Substitutions in a nanobody modelled against a recombinase catalytic domain protein

The target is a resolvase/invertase-type recombinase catalytic domain-containing protein from Eubacteriales.

Target sequence: MSKKNKKLMCAVYLSVDAPDKEIQEKEEKQFRYIKDYCKGNGLKIVKSYHRAGLSRCEMQKHFVELARQIEVGELQAVVIANSRYISCGVYDLYMKVGRIAAAGGKVYSVDEGLLELPIQ

Starting nanobody, numbered sequentially along the chain: QVQLVETGGGSVQAGDSLTLSCAASERKFRFPLTGWYRQVPGKEREPVAALNRLEGKTNYADSVEGRFTISRDNAKNTMYLRMSSLKPEDTAVYYCAASNYWSINNEYEYWGQGTQVTVSS

Computed backbone of the complex, before any changes:
Amino acid sequence: MSKKNKKLMCAVYLSVDAPDKEIQEKEEKQFRYIKDYCKGNGLKIVKSYHRAGLSRCEMQKHFVELARQIEVGELQAVVIANSRYISCGVYDLYMKVGRIAAAGGKVYSVDEGLLELPIQ
Amino acid sequence: QVQLVETGGGSVQAGDSLTLSCAASERKFRFPLTGWYRQVPGKEREPVAALNRLEGKTNYADSVEGRFTISRDNAKNTMYLRMSSLKPEDTAVYYCAASNYWSINNEYEYWGQGTQVTVSS
């Protein structure tokens, strides 16, 4: 029997710090950066989200929804460009990564690799 | 609270061209996913074209591929459907659709009210 190659289903989360007129171009650039990473790492992009007008702290609600989708098997991972774009501090980052991990998923960062919680 | 408005519909002859426009009530037309659907009375609404802005990819229904082109103009915050070589079976109400996120199933959050396109033989 041939071994079946499986890709993890992932959502891309786009977050840029830019003036309104530059947001679209920077989101497109960030998406291409993440897409190249996904190709090399067995990740299939099935959704993409963006922060829109939320602050880095306020976007926690998007991570709540992503965790729900992971719990029900719609997604297996979340992929970002860099952790700096998705948090307003180390504690907030741990909460977001922890929420995804508790749902059974993984958070990949192109710049940082797989994001893991410290052992307590 | 986001409203999409289609314009450019009308009556034309078979073989003619027509361009539909879609504008959003919000000044920032930054949807990652936009598309066009059409509906003939008594039938289900069917997809015509979709544009994934993040990948720069388009998809078309088989019945319109090669004849229709979806595009957008960021400066005008407007999306377009250019329809050429129109046929009587293209007669329908055309709807613009958009979403703040892209999904592989092309699920749409916002819909326009529709614009009639009629193609006479």
């Amino acid at each position: 029997m041939s071994k079946k190659n499986k890709k993890l289903m992932c959502a891309v989360y786009l977050s840029v710090d830019a003036p309104d007129k530059e947001i679209q171009e920077k989101e497109e650039k960030q998406f291409r950066y993440i897409k190249d990473y996904c190709k090399g790492n067995g990740l299939k992009i099935v959704k993409s989200y963006h922060r829109a007008g939320l602050s880095r702290c306020e976007m926690q609600k998007h991570f709540v929804e992503l965790a729900r989708q992971i719990e029900v098997g719609e997604l297996q991972a979340v992929v970002i460009a860099n952790s700096r774009y998705i948090s307003c501090g180390v504690y907030d980052l741990y909460m977001k990564v922890g929420r995804i991990a508790a749902a059974g998923g993984k958070v990949y960062s192109v710049d940082e690799g797989l994001l893991e919680l410290p052992i307590q | 609270q986001v409203q999409l408005v289609e314009t450019g519909g009308g009556s034309v002859q078979a073989g003619d061209s027509l361009t539909l426009s879609c504008a959003a009530s919000e000044r920032k037309f930054r949807f990652p996913l936009t598309g066009w659907y059409r509906q003939v009375p008594g039938k289900e609404r069917e997809p015509v074209a979709a544009l994934n802005r993040l990948e720069g990819k388009t998809n078309y229904a088989d019945s319109v591929e090669g004849r229709f082109t979806i595009s957008r103009d960021n400066a005008k915050n407007t999306m377009y459907l250019r329809m050429s070589s129109l046929k009587p079976e293209d007669t329908a109400v055309y709807y613009c659709a958009a979403s703040n996120y892209w999904s592989i199933n092309n699920e749409y959050e916002y819909w326009g009210q529709g614009t009639q396109v009629t193609v006479s033989s």

Every statement about binding comes from a prediction of the interface, so structures and outcomes alike are computed rather than measured.

The first step combines L54D and E55T in CDR2, and the variant ranks lower than the starting design. Originally, Leu54 rests against target Leu14 and Phe31, while Glu55 touches Phe31 and forms a salt bridge with target Lys35. The variant has no reliable binding pose. Placing a charge on a hydrophobic patch and removing an ion pair could both be costly, but their effects cannot be separated.

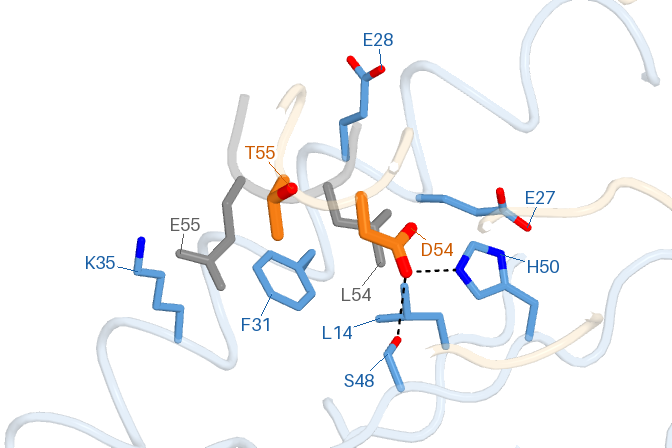
L54D and E55T near target Leu14, Phe31 and Lys35, with old side chains in gray, new ones in orange and target residues in blue. The close-ups each come from a single predicted structure, whose polar contacts are dashed; the text goes by what most predictions agree on, which may be fewer bonds.

With Y101A in CDR3, predicted affinity is lower. In the parent, meaning the best design so far, Tyr101 lies against target Tyr49. Alanine lacks the ring that probably sustains this contact, and the variant cannot be placed with confidence.

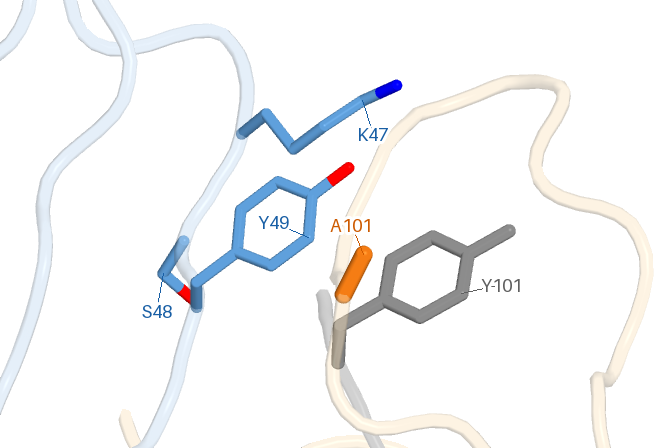
Y101A beside target Lys47, Ser48 and Tyr49.

S103E, also in CDR3, weakens the modelled interaction. Ser103 sits against target Lys47, so glutamate might be expected to form a salt bridge, yet no dependable pose emerges. Its greater size or the acidic target residues nearby may outweigh that attraction.

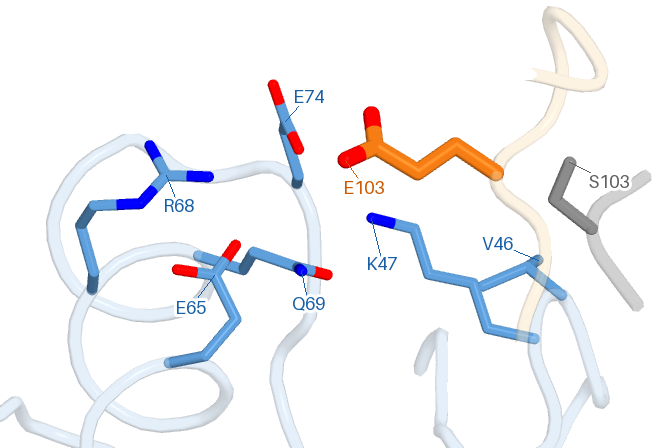
S103E with target Val46, Lys47, Glu65 and Glu74.

S103T at the same position ranks lower than the parent. Threonine keeps the hydroxyl and adds only a methyl group, but the complex becomes uncertain. The site beside target Lys47 may have little room for a branched side chain.

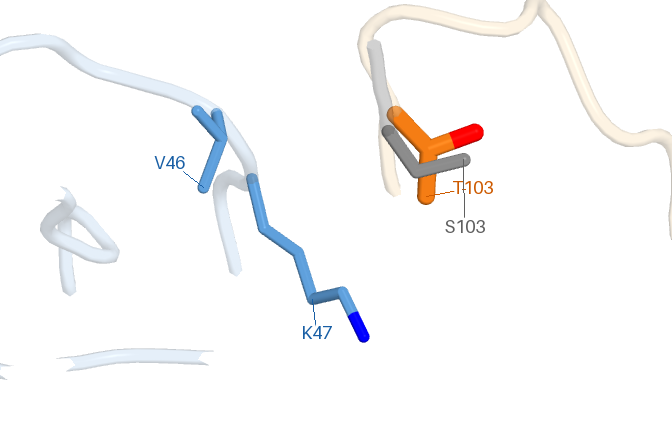
S103T next to target Val46 and Lys47.

The next step introduces R30L in CDR1, and predicted affinity is far higher. Arg30 forms a salt bridge with target Asp20 and touches Ile23 and Gln24, whereas leucine keeps only the Gln24 contact. Elsewhere, binder Trp102 gains packing against target Ser48, and binder Arg53 loses its packing against target Glu28. These contacts do not readily explain so large a gain, though a shorter, neutral side chain may let the loops settle better. The variant becomes the parent.

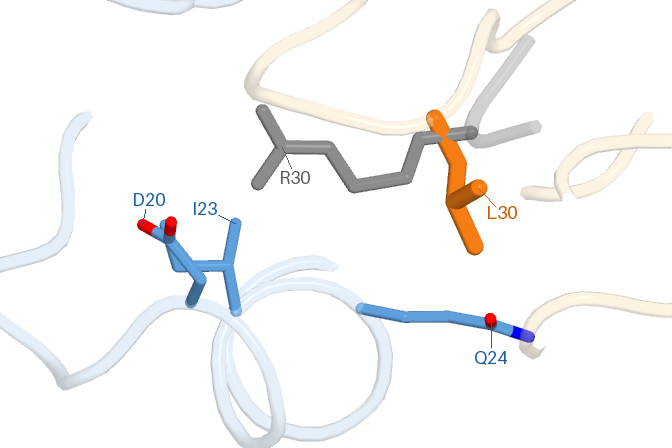
R30L near target Asp20, Ile23 and Gln24.

F29H, one position earlier in CDR1, ranks lower. Phe29 has no persistent target contact in this parent, while histidine reaches target Asp20, Ile23 and Ala52. The added contacts do not account for the decline; perhaps phenylalanine better supports the shape of the loop.

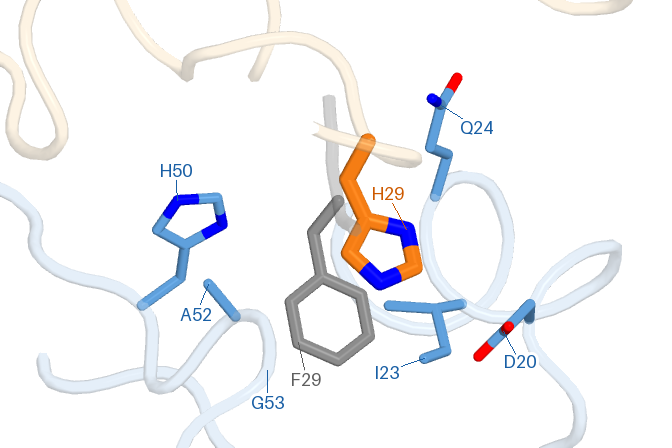
F29H with target Asp20, Ile23 and Ala52.

With N100M in CDR3, the modelled interaction gets much weaker. Asn100 only grazes target Tyr49 and His50, yet the methionine variant has no reliable pose. A short polar residue may matter more here for loop conformation than for direct contact.

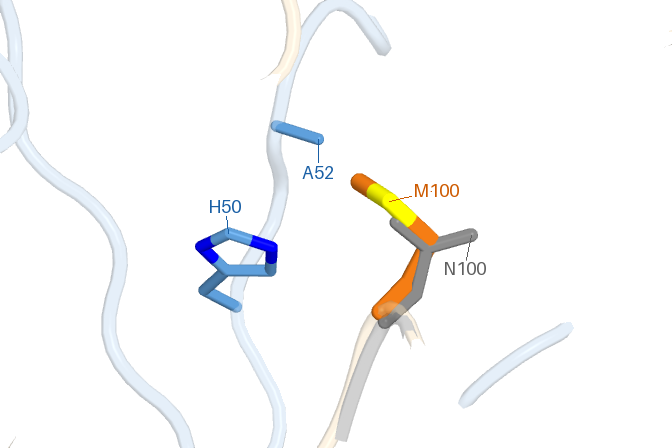
N100M beside target His50 and Ala52.

R53G in CDR2 lowers predicted affinity sharply. Arg53 leans on target Gln24 and forms salt bridges with Glu27 and Glu28 on the same helix. Glycine leaves the binder's placement unresolved, plausibly because it offers no positive charge to this acidic patch and also loosens the loop.

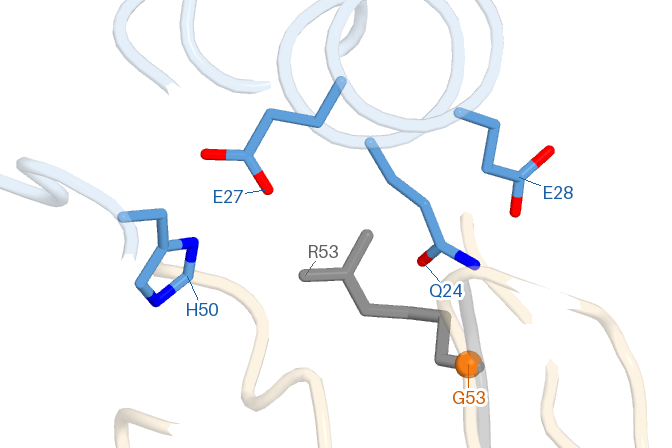
R53G facing target Gln24, Glu27 and Glu28.

Combining N100S and Y101G in CDR3 gives a variant that ranks far lower. In the parent, Asn100 lightly brushes target Tyr49 and His50, and Tyr101 packs against Tyr49. No trustworthy pose is found for the variant. Loss of the ring is a likely contributor, as with Y101A, but the serine's share is unknown.

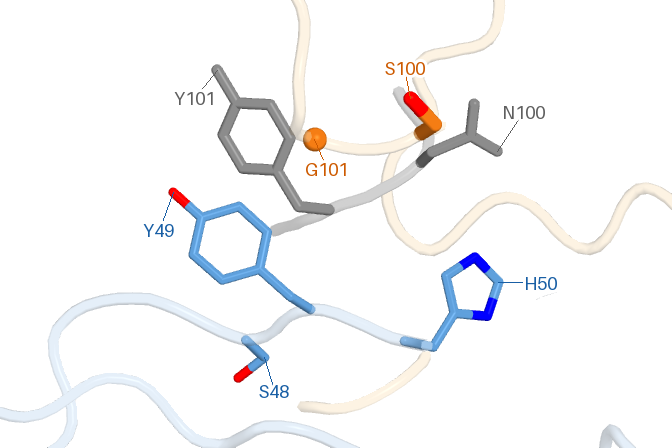
N100S and Y101G near target Ser48, Tyr49 and His50.

L54S in CDR2, together with S103G in CDR3, greatly weakens the modelled interaction. The parent holds Leu54 against target Leu14 and Phe31 and Ser103 against target Lys47, while the variant's contacts are uncertain. A small polar residue may cover the hydrophobic patch poorly, and glycine may make CDR3 too flexible.

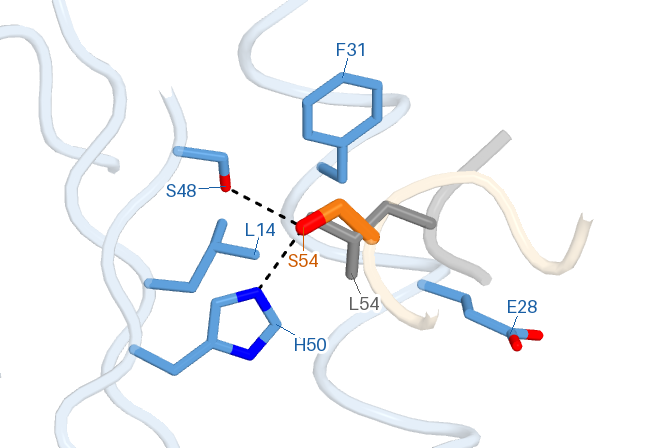
L54S with target Leu14 and Phe31.

For L54P paired with N100G, predicted affinity is far lower. The pair replaces both the leucine on target Leu14 and Phe31 and the asparagine at the edge of target Tyr49 and His50, and no convincing complex results. Proline restricts the backbone and glycine frees it, so either loop could be distorted.

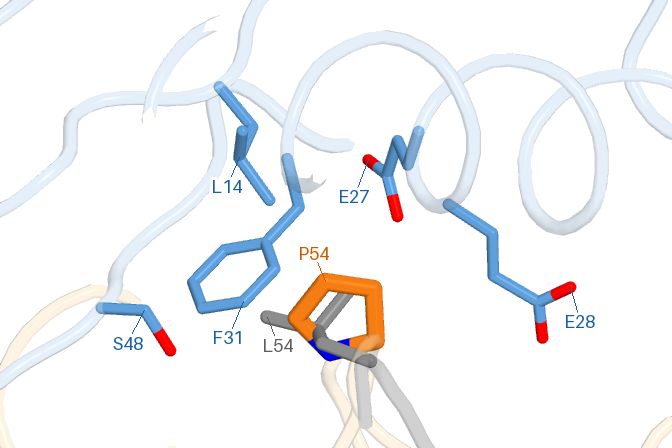
L54P near target Leu14 and Phe31.

P32L in CDR1 ranks higher than the parent. Pro32 touches only target His50, whereas leucine extends along the target strand over Ser48, Tyr49 and His50. The longer nonpolar side chain appears to fill space that proline leaves open. This substitution is carried forward with R30L.

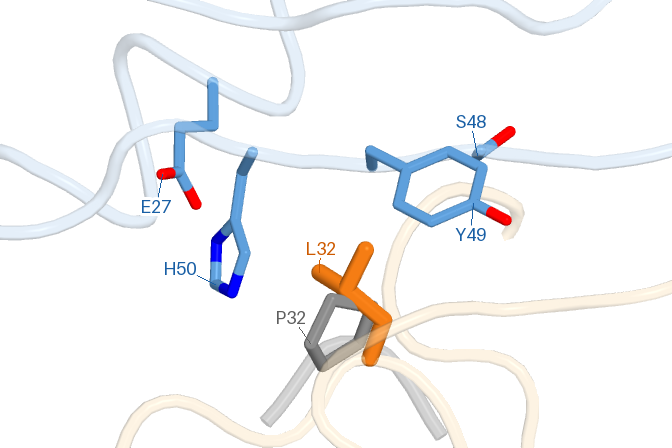
P32L alongside target Ser48, Tyr49 and His50.

After S103I in CDR3, the modelled interaction is much weaker. Serine contacts target Lys47, but with isoleucine the binder cannot be positioned reliably. Glutamate, threonine and isoleucine differ in polarity yet are all larger than serine, which suggests a size limit here.

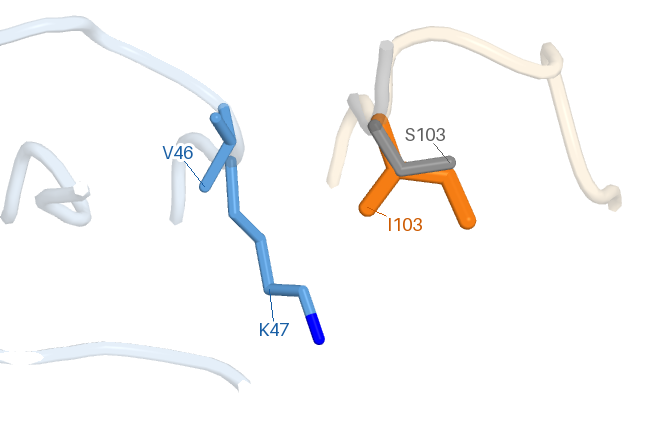
S103I beside target Val46 and Lys47.

A step joining L32M and S103G ranks far lower. The parent's Leu32 covers target Ser48 through His50 and its Ser103 meets Lys47, so both substitutions affect contacts with one strand, and the resulting pose is uncertain. Both variants containing Gly103 fare badly, hinting that smallness alone is insufficient, although neither isolates it.

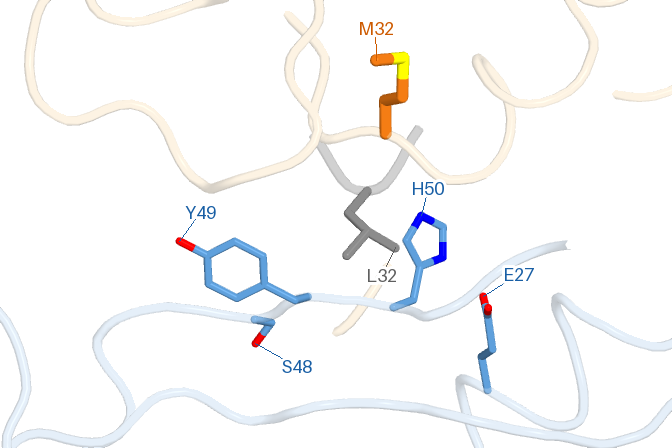
L32M, with the variant laid onto the earlier design's pose, near target Ser48, Tyr49 and His50.

With L54Y in CDR2 and W102Y in CDR3, predicted affinity falls steeply. Leu54 fits against target Leu14 and Phe31, while Trp102 spans target Ile45 through Ser48 and shares a backbone hydrogen bond with Ser48. The variant lacks a dependable pose. Tyrosine could be too bulky at the first site, too small at the second, or both.

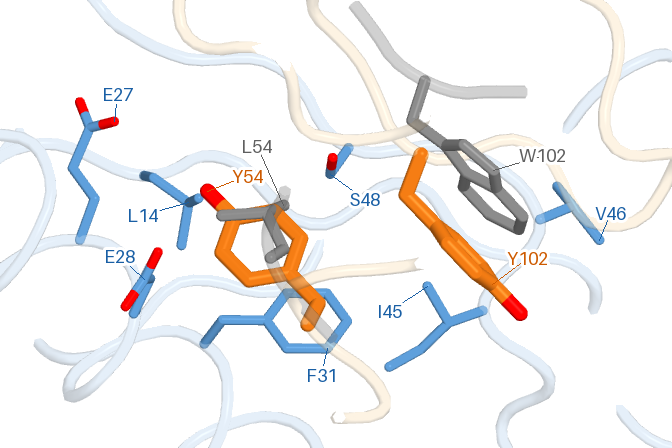
L54Y and W102Y with target Leu14, Phe31, Ile45, Val46 and Ser48.

F29Y and L30T, made together in CDR1, strengthen the modelled interaction. Neither aromatic residue at position 29 holds a steady target contact. In this parent, Leu30 touches target Ile23, Gln24 and Ala52 and makes a backbone hydrogen bond to His50; threonine retains just the Gln24 contact and that bond. The contacts leave the gain unexplained, and neither substitution can be credited alone. Both pass into the new parent.

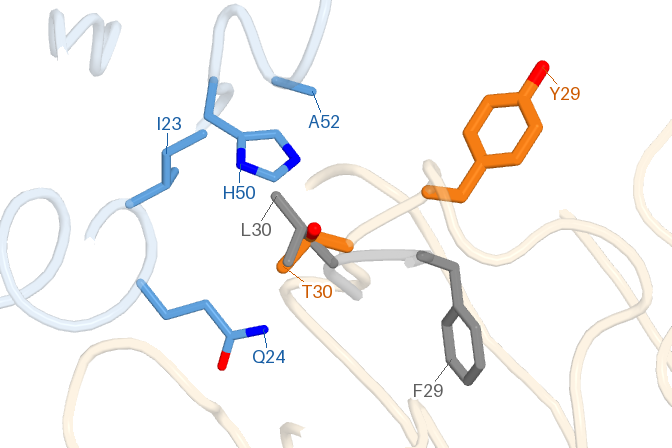
F29Y and L30T near target Ile23, Gln24, His50 and Ala52.

E55W in CDR2 ranks far lower. Glu55 touches target Phe31 and pairs with the charge of Lys35. Tryptophan packs against Phe31, Lys35 and Ile45 but cannot form the salt bridge, suggesting that broader coverage does not compensate for the lost ion pair.

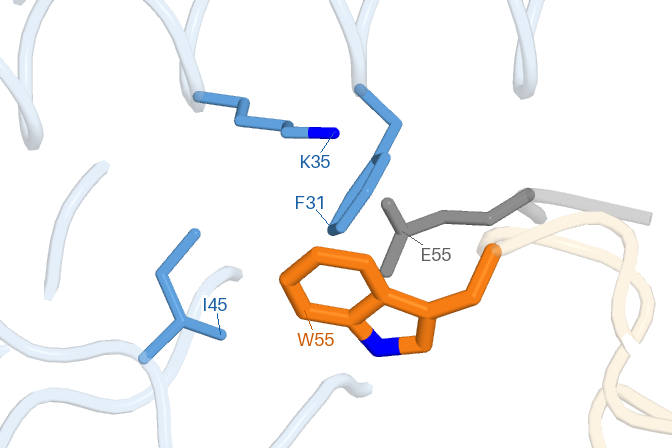
E55W beside target Phe31, Lys35 and Ile45.

N52Y in CDR2 leaves predicted affinity about unchanged. Binder Asn52 makes no lasting target contact, whereas tyrosine forms a hydrogen bond with target Ser48, and binder Leu54 gains a contact with target Glu28. The new bond may only repay the cost of displacing water. The parent is retained.

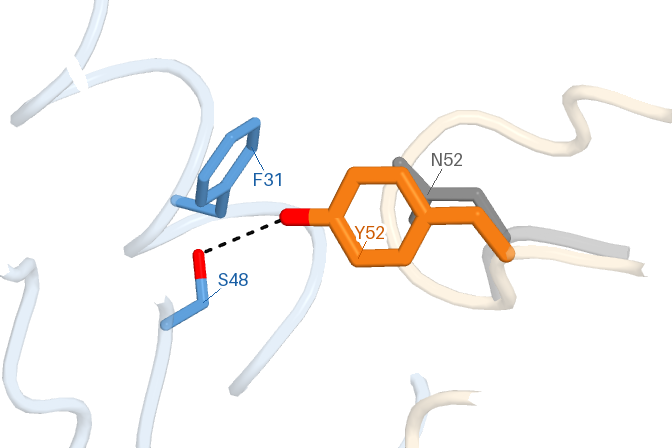
N52Y with target Phe31 and Ser48.

The best design overall carries F29Y, R30T (by way of leucine) and P32L, all in CDR1. It ranks far higher than the starting nanobody, and its interface is predicted with confidence.

Final sequence: QVQLVETGGGSVQAGDSLTLSCAASERKYTFLLTGWYRQVPGKEREPVAALNRLEGKTNYADSVEGRFTISRDNAKNTMYLRMSSLKPEDTAVYYCAASNYWSINNEYEYWGQGTQVTVSS

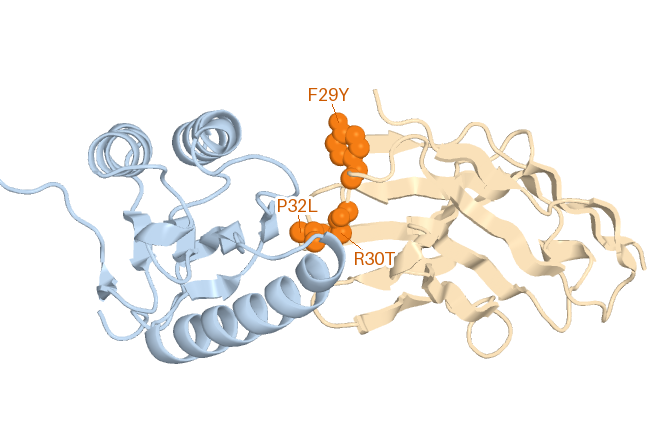
The whole final complex, with the target in pale blue, the binder in pale orange and side chains that differ from the start as orange spheres.

The predictions favor a binder that engages both the target strand region from Ile45 to His50 and the helix from Gln24 to Lys35. Along the strand, they favor aromatic binder residues at Tyr101 and Trp102, a nonpolar Leu32, a small Ser103 and a short polar Asn100. Backbone hydrogen bonds link binder Asn100, Trp102 and Ile104 to target His50, Ser48 and Val46, respectively, and binder Glu107 pairs with target Lys47, though positions 104 and 107 are untested. Along the helix, the preferred arrangement is a positive Arg53 facing target Glu27 and Glu28, a hydrophobic Leu54 on target Phe31 and nearby Leu14, and a negative Glu55 facing target Lys35. The evidence for Leu54 comes only from paired substitutions.

In CDR1, the predictions prefer a compact neutral residue to arginine at position 30, with Thr30 alongside Tyr29 ranking highest. They disfavor histidine at 29, methionine at 100, larger side chains at 103, loss of the ring at 101 and loss of the charge at 53 or 55. Extra contacts alone are a poor guide to predicted affinity for this target.